Nanobody design against CDGSH iron-sulfur domain-containing protein 1 from Trichinella

Target sequence: MPTFMDIARDFFIFVVGTCTGYLISKSTELGSKKEQLVNLSIEKESAKIVHSVDIEDIGELKAYCRCWRSKSFPFCDGSHTDHNINTGDNVGPLIVKRSP

Starting nanobody, numbered sequentially along the chain: DVQLVESGGGLVQAGGSLGLSCAASGTISSFNIMGWYRQAPGKQREMVATSYDPTNTEYADSAKGRFTISRDNAKNTVYLQMNSLKPEDTAVYYCNYYNLAGGPEIEQYWGQGTQVTVSS

Computed backbone of the complex, before any changes:
């Protein structure tokens, strides 16, 4: 016959193991989810990021970030170069210009 | 500020070749666009060739197949090789530089121009 102490120990071990497994699973899921994100740090307080530009404000040429790493987002600052080196990616800016 | 020094212009017979170069110095951004424009007398300045980086280039239709833009980022220099020149290629050729430092304002710089004259 198992004693009360045997049953209590087994129950405690089961609860700790289940909770530990759940926390490890959530930590792995959160880590995997973050690696899939395109936007890691820009304006995270907003539900979504939308920028608009009037055509008249383009002038001769503007360069817009497509790597989501620019310190001056939405404008390109060359950060795509380091991103490509670090990840093997091939992203570059969107160039918007007046046609000759 | 960016300073542009152009060279290579001159007089050449139709069908000939000419190479232009433009060296940029000063406050050079890590991402910049260099190119060549030209202006014939009485006409508006027009794009000839643009290098967005060493592997991404754009040409005007009039230059395709005859002109080749290249650049050396270590020297901050852009080149224009012009082959099969025609009298209508006669113009002042200008080096162009866009300083893309990550702001809404883009600084654009021009060289003083170099004359290319193609005689028939």
């Amino acid at each position: 016959m198992p004693t009360f102490m045997d049953i209590a120990r087994d129950f405690f071990i089961f609860v700790v193991g289940t909770c530990t497994g759940y926390l490890i699973s959530k930590s792995t899921e959160l880590g995997s989810k973050k690696e899939q994100l395109v936007n890691l740090s820009i304006e995270k307080e907003s539900a979504k990021i939308v920028h608009s530009v009037d055509i008249e404000d383009i002038g001769e040429l503007k360069a817009y970030c497509r790597c989501w790493r620019s310190k001056s987002f939405p404008f390109c600052d060359g950060s795509h170069t380091d991103h490509n080196i670090n990840t093997g990616d091939n992203v570059g800016p969107l160039i918007v210009k007046r046609s000759p | 500020d960016v300073q542009l020094v152009e060279s290579g212009g001159g007089l050449v017979q139709a069908g000939g070749s000419l190479g232009l170069s433009c060296a940029a110095s000063g406050t050079i951004s890590s991402f910049n666009i260099m190119g060549w424009y030209r202006q014939a007398p009485g006409k508006q300045r027009e794009m000839v060739a643009t290098s967005y980086d060493p592997t991404n280039t754009e040409y005007a239709d009039s230059a395709k197949g005859r002109f080749t833009i290249s650049r050396d980022n270590a020297k901050n220099t852009v080149y224009l090789q012009m082959n099969s020149l025609k009298p209508e290629d006669t113009a002042v050729y200008y080096c162009n530089y866009y300083n893309l430092a990550g702001g809404p304002e883009i600084e654009q710089y021009w060289g003083q121009g170099t004359q290319v004259t193609v005689s028939s």

All structures and binding outcomes described here were computed rather than measured.

Round 1. The binder received S30R in CDR1 and Y98W in CDR3. Ser30 had grazed the target's Asp77 and Gly78, and Tyr98 had rested on its Leu61. The pair ranked higher and became the incumbent. Arg30 lay against Gly78 and formed a salt bridge with target Asp82, while Trp98 covered target Glu60 as well as Leu61. Either charge pairing or the larger ring could have helped.

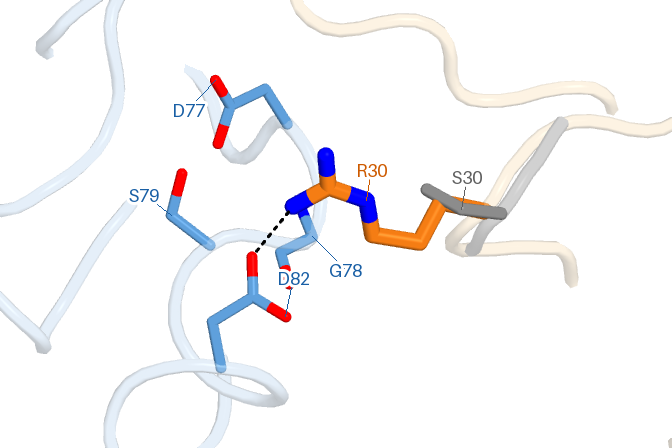
S30R beside target Asp77, Gly78, Ser79 and Asp82, with the old side chain gray, the new one orange and target residues blue. Only one of the repeated predictions is pictured each time, with dashes for its possible hydrogen bonds; the description keeps to bonds found in a majority of the models.

Round 2. Y52R replaced a CDR2 tyrosine lying against target Ile95 and Lys97, and L100F a CDR3 leucine that brushed target Leu61 and Ala63. The combination was predicted to be severely damaging. No reliable pose emerged, though arginine beside Lys97 may have caused repulsion.

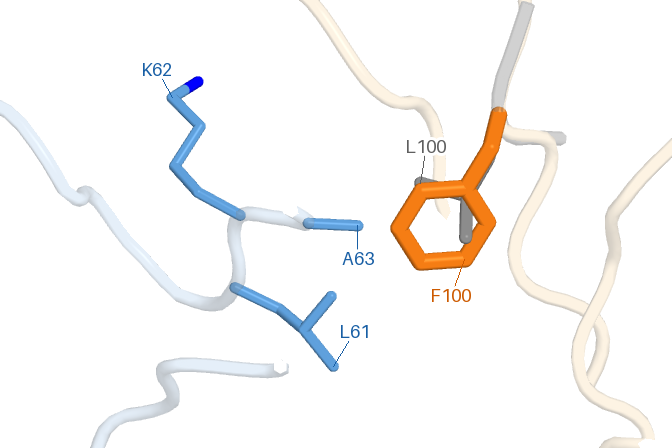
L100F near target Leu61, Lys62 and Ala63.

Round 3. P104E changed a CDR3 proline that contacted target Phe75 and hydrogen-bonded through its backbone to target Lys62. It was predicted to be tolerated, ranking level with the incumbent, which stayed. Glu104 kept both contacts, so neither required proline, although the binder's Gly102 lost its backbone hydrogen bonds to target Ser72 and Cys76.

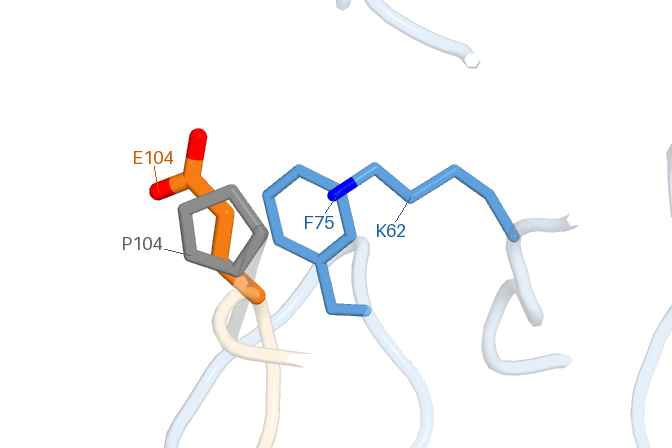
P104E with target Lys62 and Phe75.

Round 4. G103R and P104I altered adjacent CDR3 residues, Gly103 skimming target Phe75 and Pro104 engaging Phe75 and Lys62. This variant ranked lower. Both positions kept their contacts, but the binder's Arg30 left target Gly78, and its framework Met47 left target Pro100. Replacing glycine and proline may have reshaped the loop and shifted the binder.

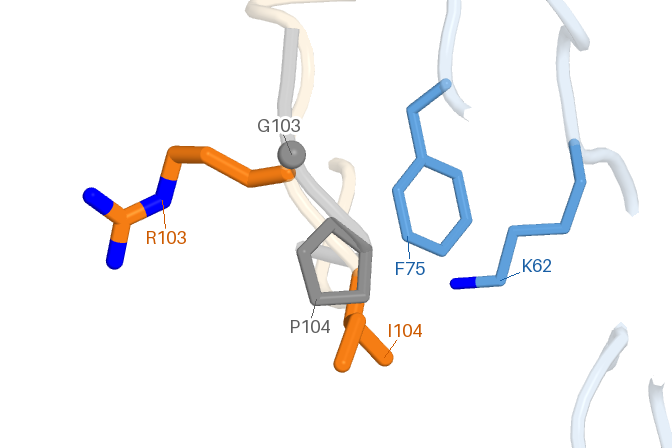
P104I and G103R with target Lys62 and Phe75.

Round 5. Y52F removed the hydroxyl from the ring on target Ile95 and Lys97, while I106L moved the branch of a CDR3 side chain on target Leu61 and Lys62. Together they were expected to reduce affinity. Both new residues kept those partners, yet in CDR1, Arg30, Phe31 and Ile33 lost contact with target Gly78, Ile95 and Leu61, respectively. Even conservative changes apparently disturbed the fit elsewhere.

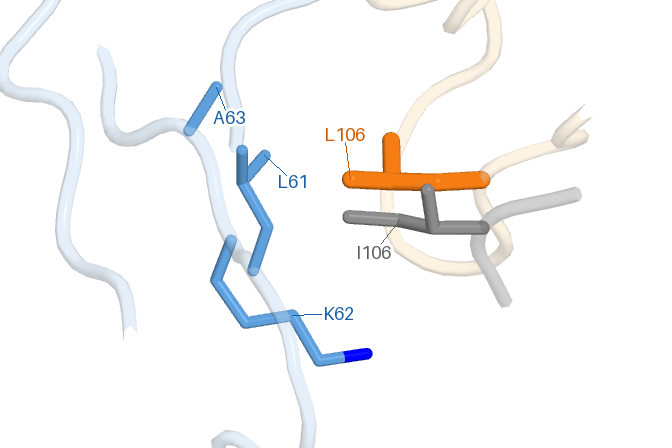
I106L near target Leu61, Lys62 and Ala63.

Round 6. W98Y, E105P and I106E all fell in CDR3. Trp98 had covered target Glu60 and Leu61, Glu105 had no stable partner, and Ile106 had lain on Leu61 and Lys62. The design ranked far lower and had no dependable pose. Since tyrosine had served at 98 initially, proline's backbone constraint or a charge against Leu61 seemed likelier causes.

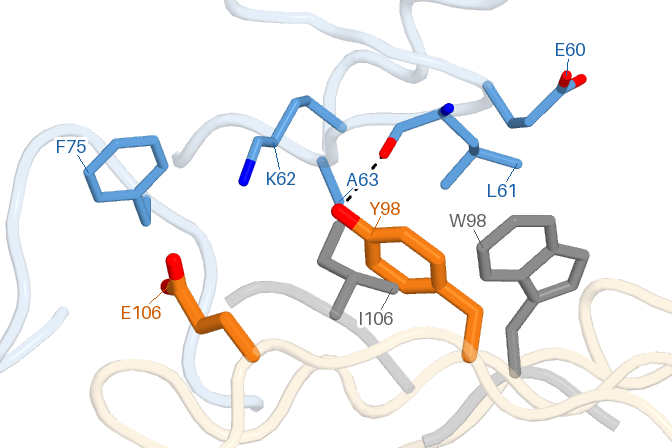
I106E and W98Y near target Glu60, Leu61, Lys62 and Phe75.

Round 7. F31Y added a hydroxyl to the CDR1 ring contacting target Cys76, His80, Pro93 and Ile95, and Y52T shortened the residue on Ile95 and Lys97. A large loss of affinity was predicted. The complex could not be modelled with confidence, but losing the ring at 52 was the more drastic chemical change.

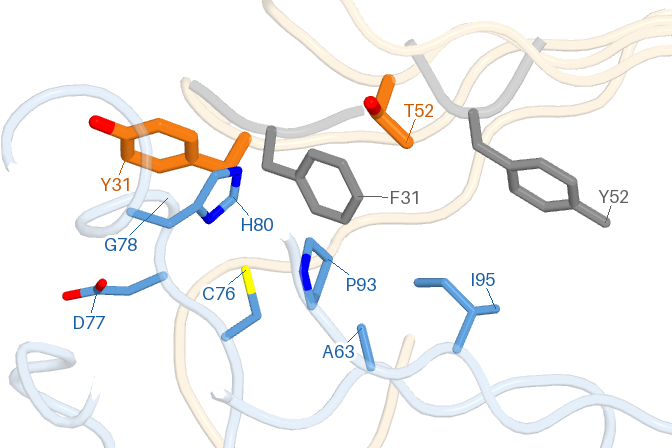
F31Y and Y52T near target Cys76, His80, Pro93 and Ile95.

Round 8. L100D put an acid in place of the leucine that lightly touched target Leu61 and Ala63. It ranked below the incumbent. Asp100 only grazed Ala63 and target Cys76, and this largely nonpolar patch probably offered little to repay stripping water from a carboxylate.

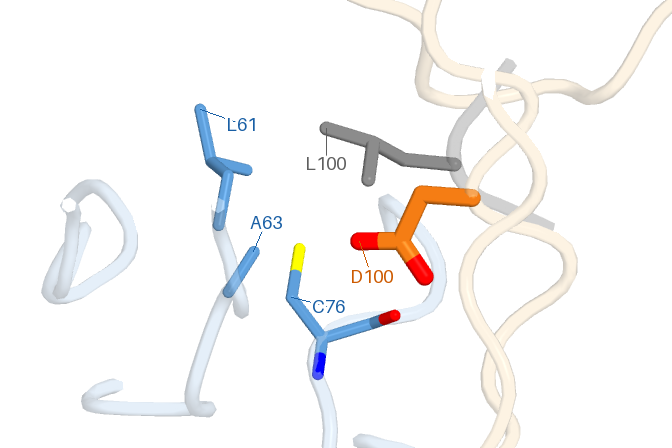
L100D with target Leu61, Ala63 and Cys76.

Round 9. Y52S alone removed the ring lying on target Ile95 and Lys97. The mutation was predicted to be highly damaging, and no trustworthy pose remained. Tyrosine presumably supplied a broad surface for Ile95 and the hydrocarbon stem of Lys97, which serine could not. That loss might also explain rounds 2 and 7.

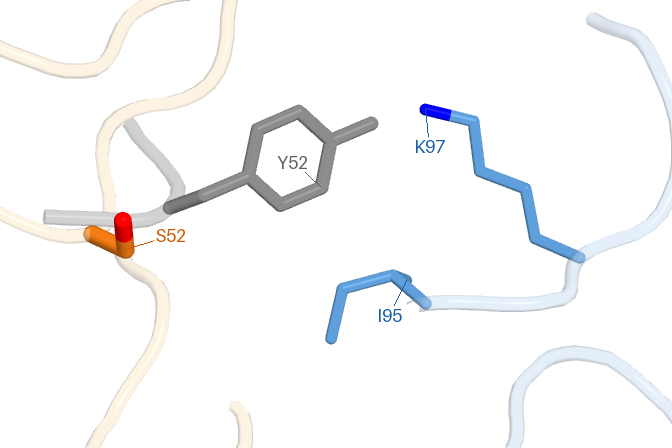
Y52S with target Ile95 and Lys97.

Round 10. F31I, L100R and I106K were combined. Phe31 had contacted target Cys76, His80, Pro93 and Ile95, Leu100 had brushed target Leu61 and Ala63, and Ile106 had rested on Leu61 and Lys62. The ranking fell sharply, with no credible pose. Losing a ring and bringing positive charges to a greasy patch near Lys62 were both plausible causes.

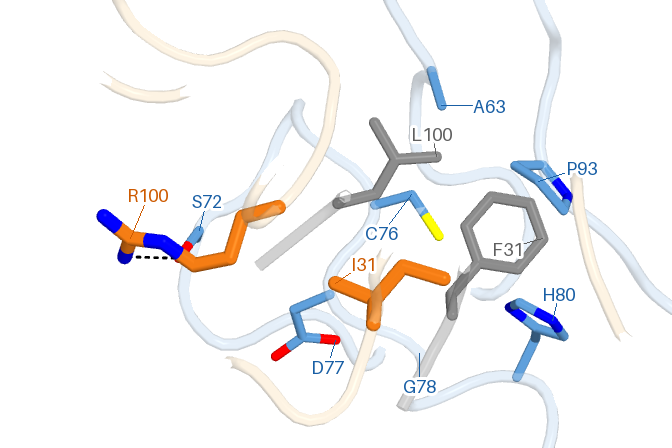
F31I and L100R near target Ala63, Cys76, His80 and Pro93.

Round 11. I106F enlarged the binder residue on target Leu61 and Lys62. The ranking was essentially unchanged, and the incumbent stayed. Phe106 kept Leu61 and traded Lys62 for Ala63, while the binder's Gly102 lost its hydrogen bond to target Cys76. The site seemed to accept extra nonpolar bulk without rewarding it.

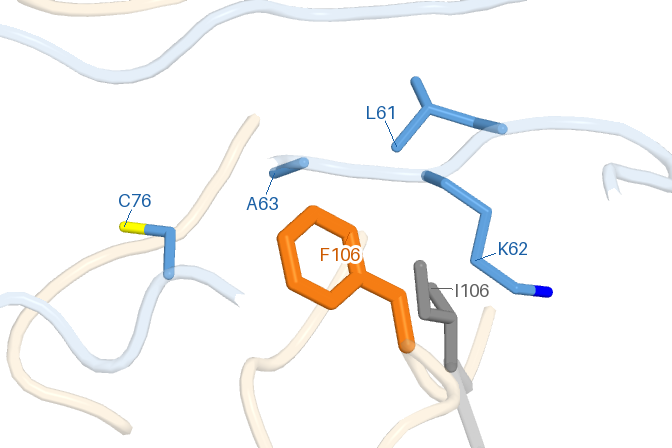
I106F with target Leu61, Lys62, Ala63 and Cys76.

Round 12. F31I, Y52H and G102D changed the binder's ring on target Cys76, His80, Pro93 and Ile95, its ring on Ile95 and Lys97, and the glycine whose backbone bonded to target Ser72 and Cys76. The trio was expected to reduce affinity greatly. No convincing pose was found, and with every mutation at a contact site, none could be singled out.

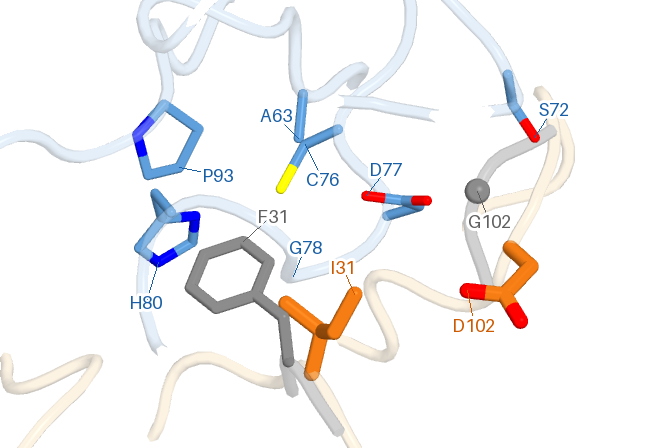
F31I and G102D near target Ser72, Cys76, His80 and Pro93.

Round 13. F31Y came with P104E and I106V. Phe31 had touched target Cys76, His80, Pro93 and Ile95, Pro104 target Lys62 and Phe75, and Ile106 target Leu61 and Lys62. The set was predicted to be advantageous and became the incumbent. Tyr31 kept its partners except Ile95, Glu104 retained proline's contacts, and Val106 only skimmed Leu61 and Lys62. These contacts did not explain the gain, but Tyr31's presence here pointed to Y52T as the problem in round 7.

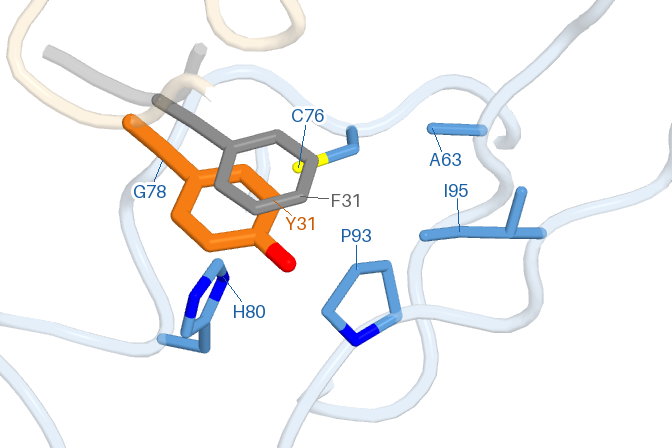
F31Y with target Cys76, His80, Pro93 and Ile95.

Round 14. R30S reverted an arginine that now formed salt bridges with target Asp77 and Asp82, hydrogen-bonded to Asp77's backbone and lay on Gly78. The reversion was predicted to be tolerated, with a similar ranking, and the incumbent kept Arg30. Ser30 merely brushed Asp77 and Gly78, while the binder's Leu100 reached target Ile95. The salt bridges apparently added little, hinting that Trp98 had mattered more in round 1.

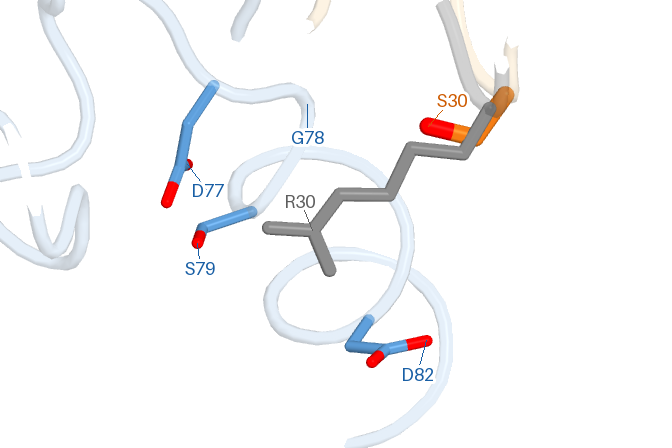
R30S beside target Asp77, Gly78, Ser79 and Asp82.

Round 15. Y31L replaced the ring on target Cys76, His80 and Pro93, and E104I the residue engaging target Lys62 and Phe75. The pair ranked lower. Ile104 preserved those contacts, but Leu31 left His80 and Pro93 for Asp77 and Gly78, where the binder's Arg30 lost its hold. A ring may be needed to reach His80 and Pro93, although Ile104 had also appeared in round 4's lower-ranked variant.

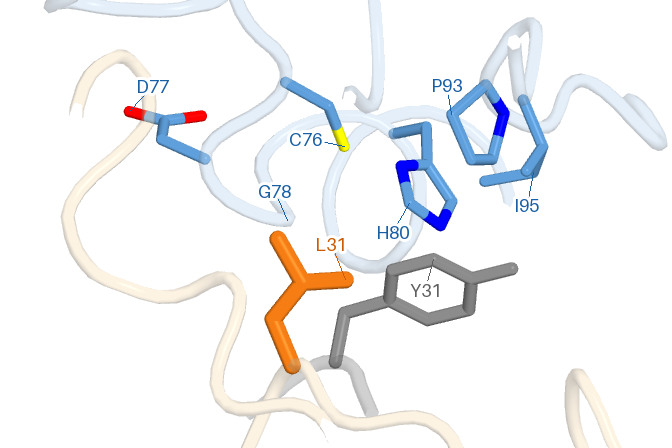
Y31L with target Cys76, Asp77, Gly78, His80 and Pro93.

Round 16. Y31R, E58Q and G103S altered the ring on target Cys76, His80 and Pro93, a CDR2 glutamate salt-bridged to target Lys97, and a glycine now bonded backbone to backbone with Cys76. Predicted affinity dropped steeply, and the pose became uncertain. Lost ring packing, charge pairing or loop flexibility could each have contributed.

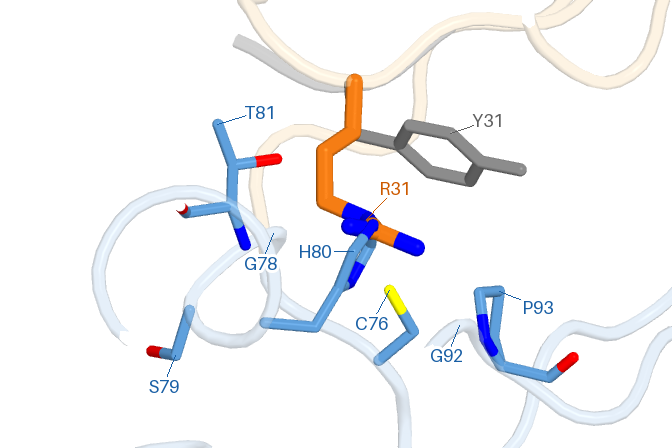
Y31R, laid onto the earlier design's pose, near target Cys76, His80 and Pro93.

Round 17. L100V shortened a leucine that by now rested on target Leu61 and Ala63. It was expected to enhance affinity and was carried forward as the incumbent. Val100 sat against Ala63 and target Cys76. A compact nonpolar side chain probably fitted there better than leucine, without the charge aspartate had brought.

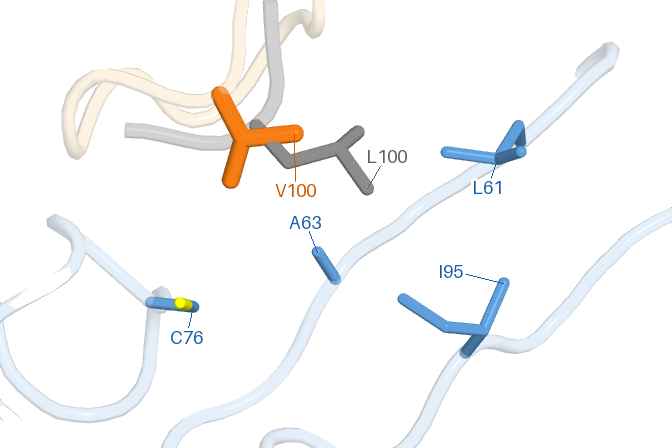
L100V with target Leu61, Ala63, Cys76 and Ile95.

Round 18. Y31D replaced the ring on target His80 and Pro93, and A101I enlarged a CDR3 alanine that grazed target Cys76 and Asp77. The variant ranked far below the incumbent. Asp31 hydrogen-bonded to target His80 and Thr81, Ile101 pressed on target Gly78, and the binder's Arg30 lost its hydrogen bonds to Asp77 and Ser79. Polar bonds may have been a poor substitute for ring packing, or Ile101 may have crowded the loop.

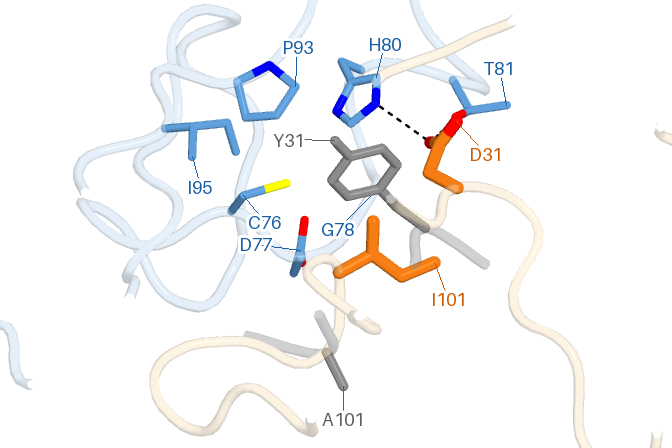
Y31D and A101I near target Cys76, Gly78, His80, Thr81 and Pro93.

The best design overall came from round 17 and carried S30R, F31Y, Y98W, L100V, P104E and I106V. It ranked far higher than the start, and its interface was predicted with moderate confidence.

Final sequence: DVQLVESGGGLVQAGGSLGLSCAASGTISRYNIMGWYRQAPGKQREMVATSYDPTNTEYADSAKGRFTISRDNAKNTVYLQMNSLKPEDTAVYYCNYWNVAGGEEVEQYWGQGTQVTVSS

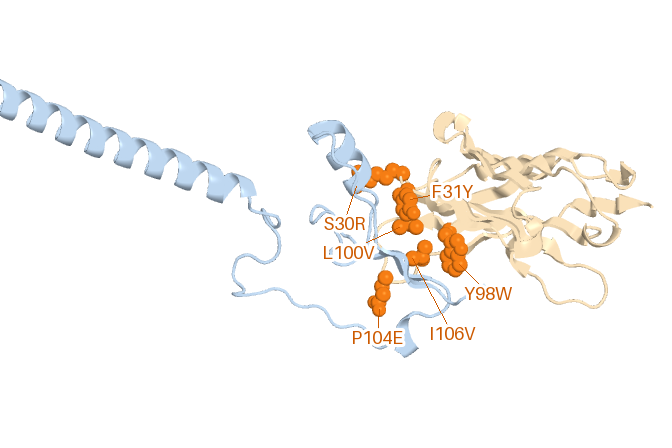
The whole final complex, with the target pale blue, the binder pale orange and side chains differing from the start as orange spheres.

Against this target, the predictions favored aromatic binder residues: Tyr52 on target Ile95 and Lys97, tyrosine or phenylalanine at 31 on His80 and Pro93, and probably Trp98 on Glu60 and Leu61. They also favored a compact valine at 100 against Ala63 and Cys76, and an uncharged, nonpolar residue at 106 beside Leu61. The best model retained backbone hydrogen bonds from binder Gly102 and Glu104, and salt bridges from binder Glu58 and Glu105 to target Lys97 and Lys62, though their individual worth was not established. Arg30 appeared optional. The clearest things to avoid were a small polar residue at 52 and an acid at 100. On evidence from combined mutations only, the predictions also disfavored losing the ring at 31, charging position 106, placing isoleucine at 104 and replacing the glycines at 102 and 103.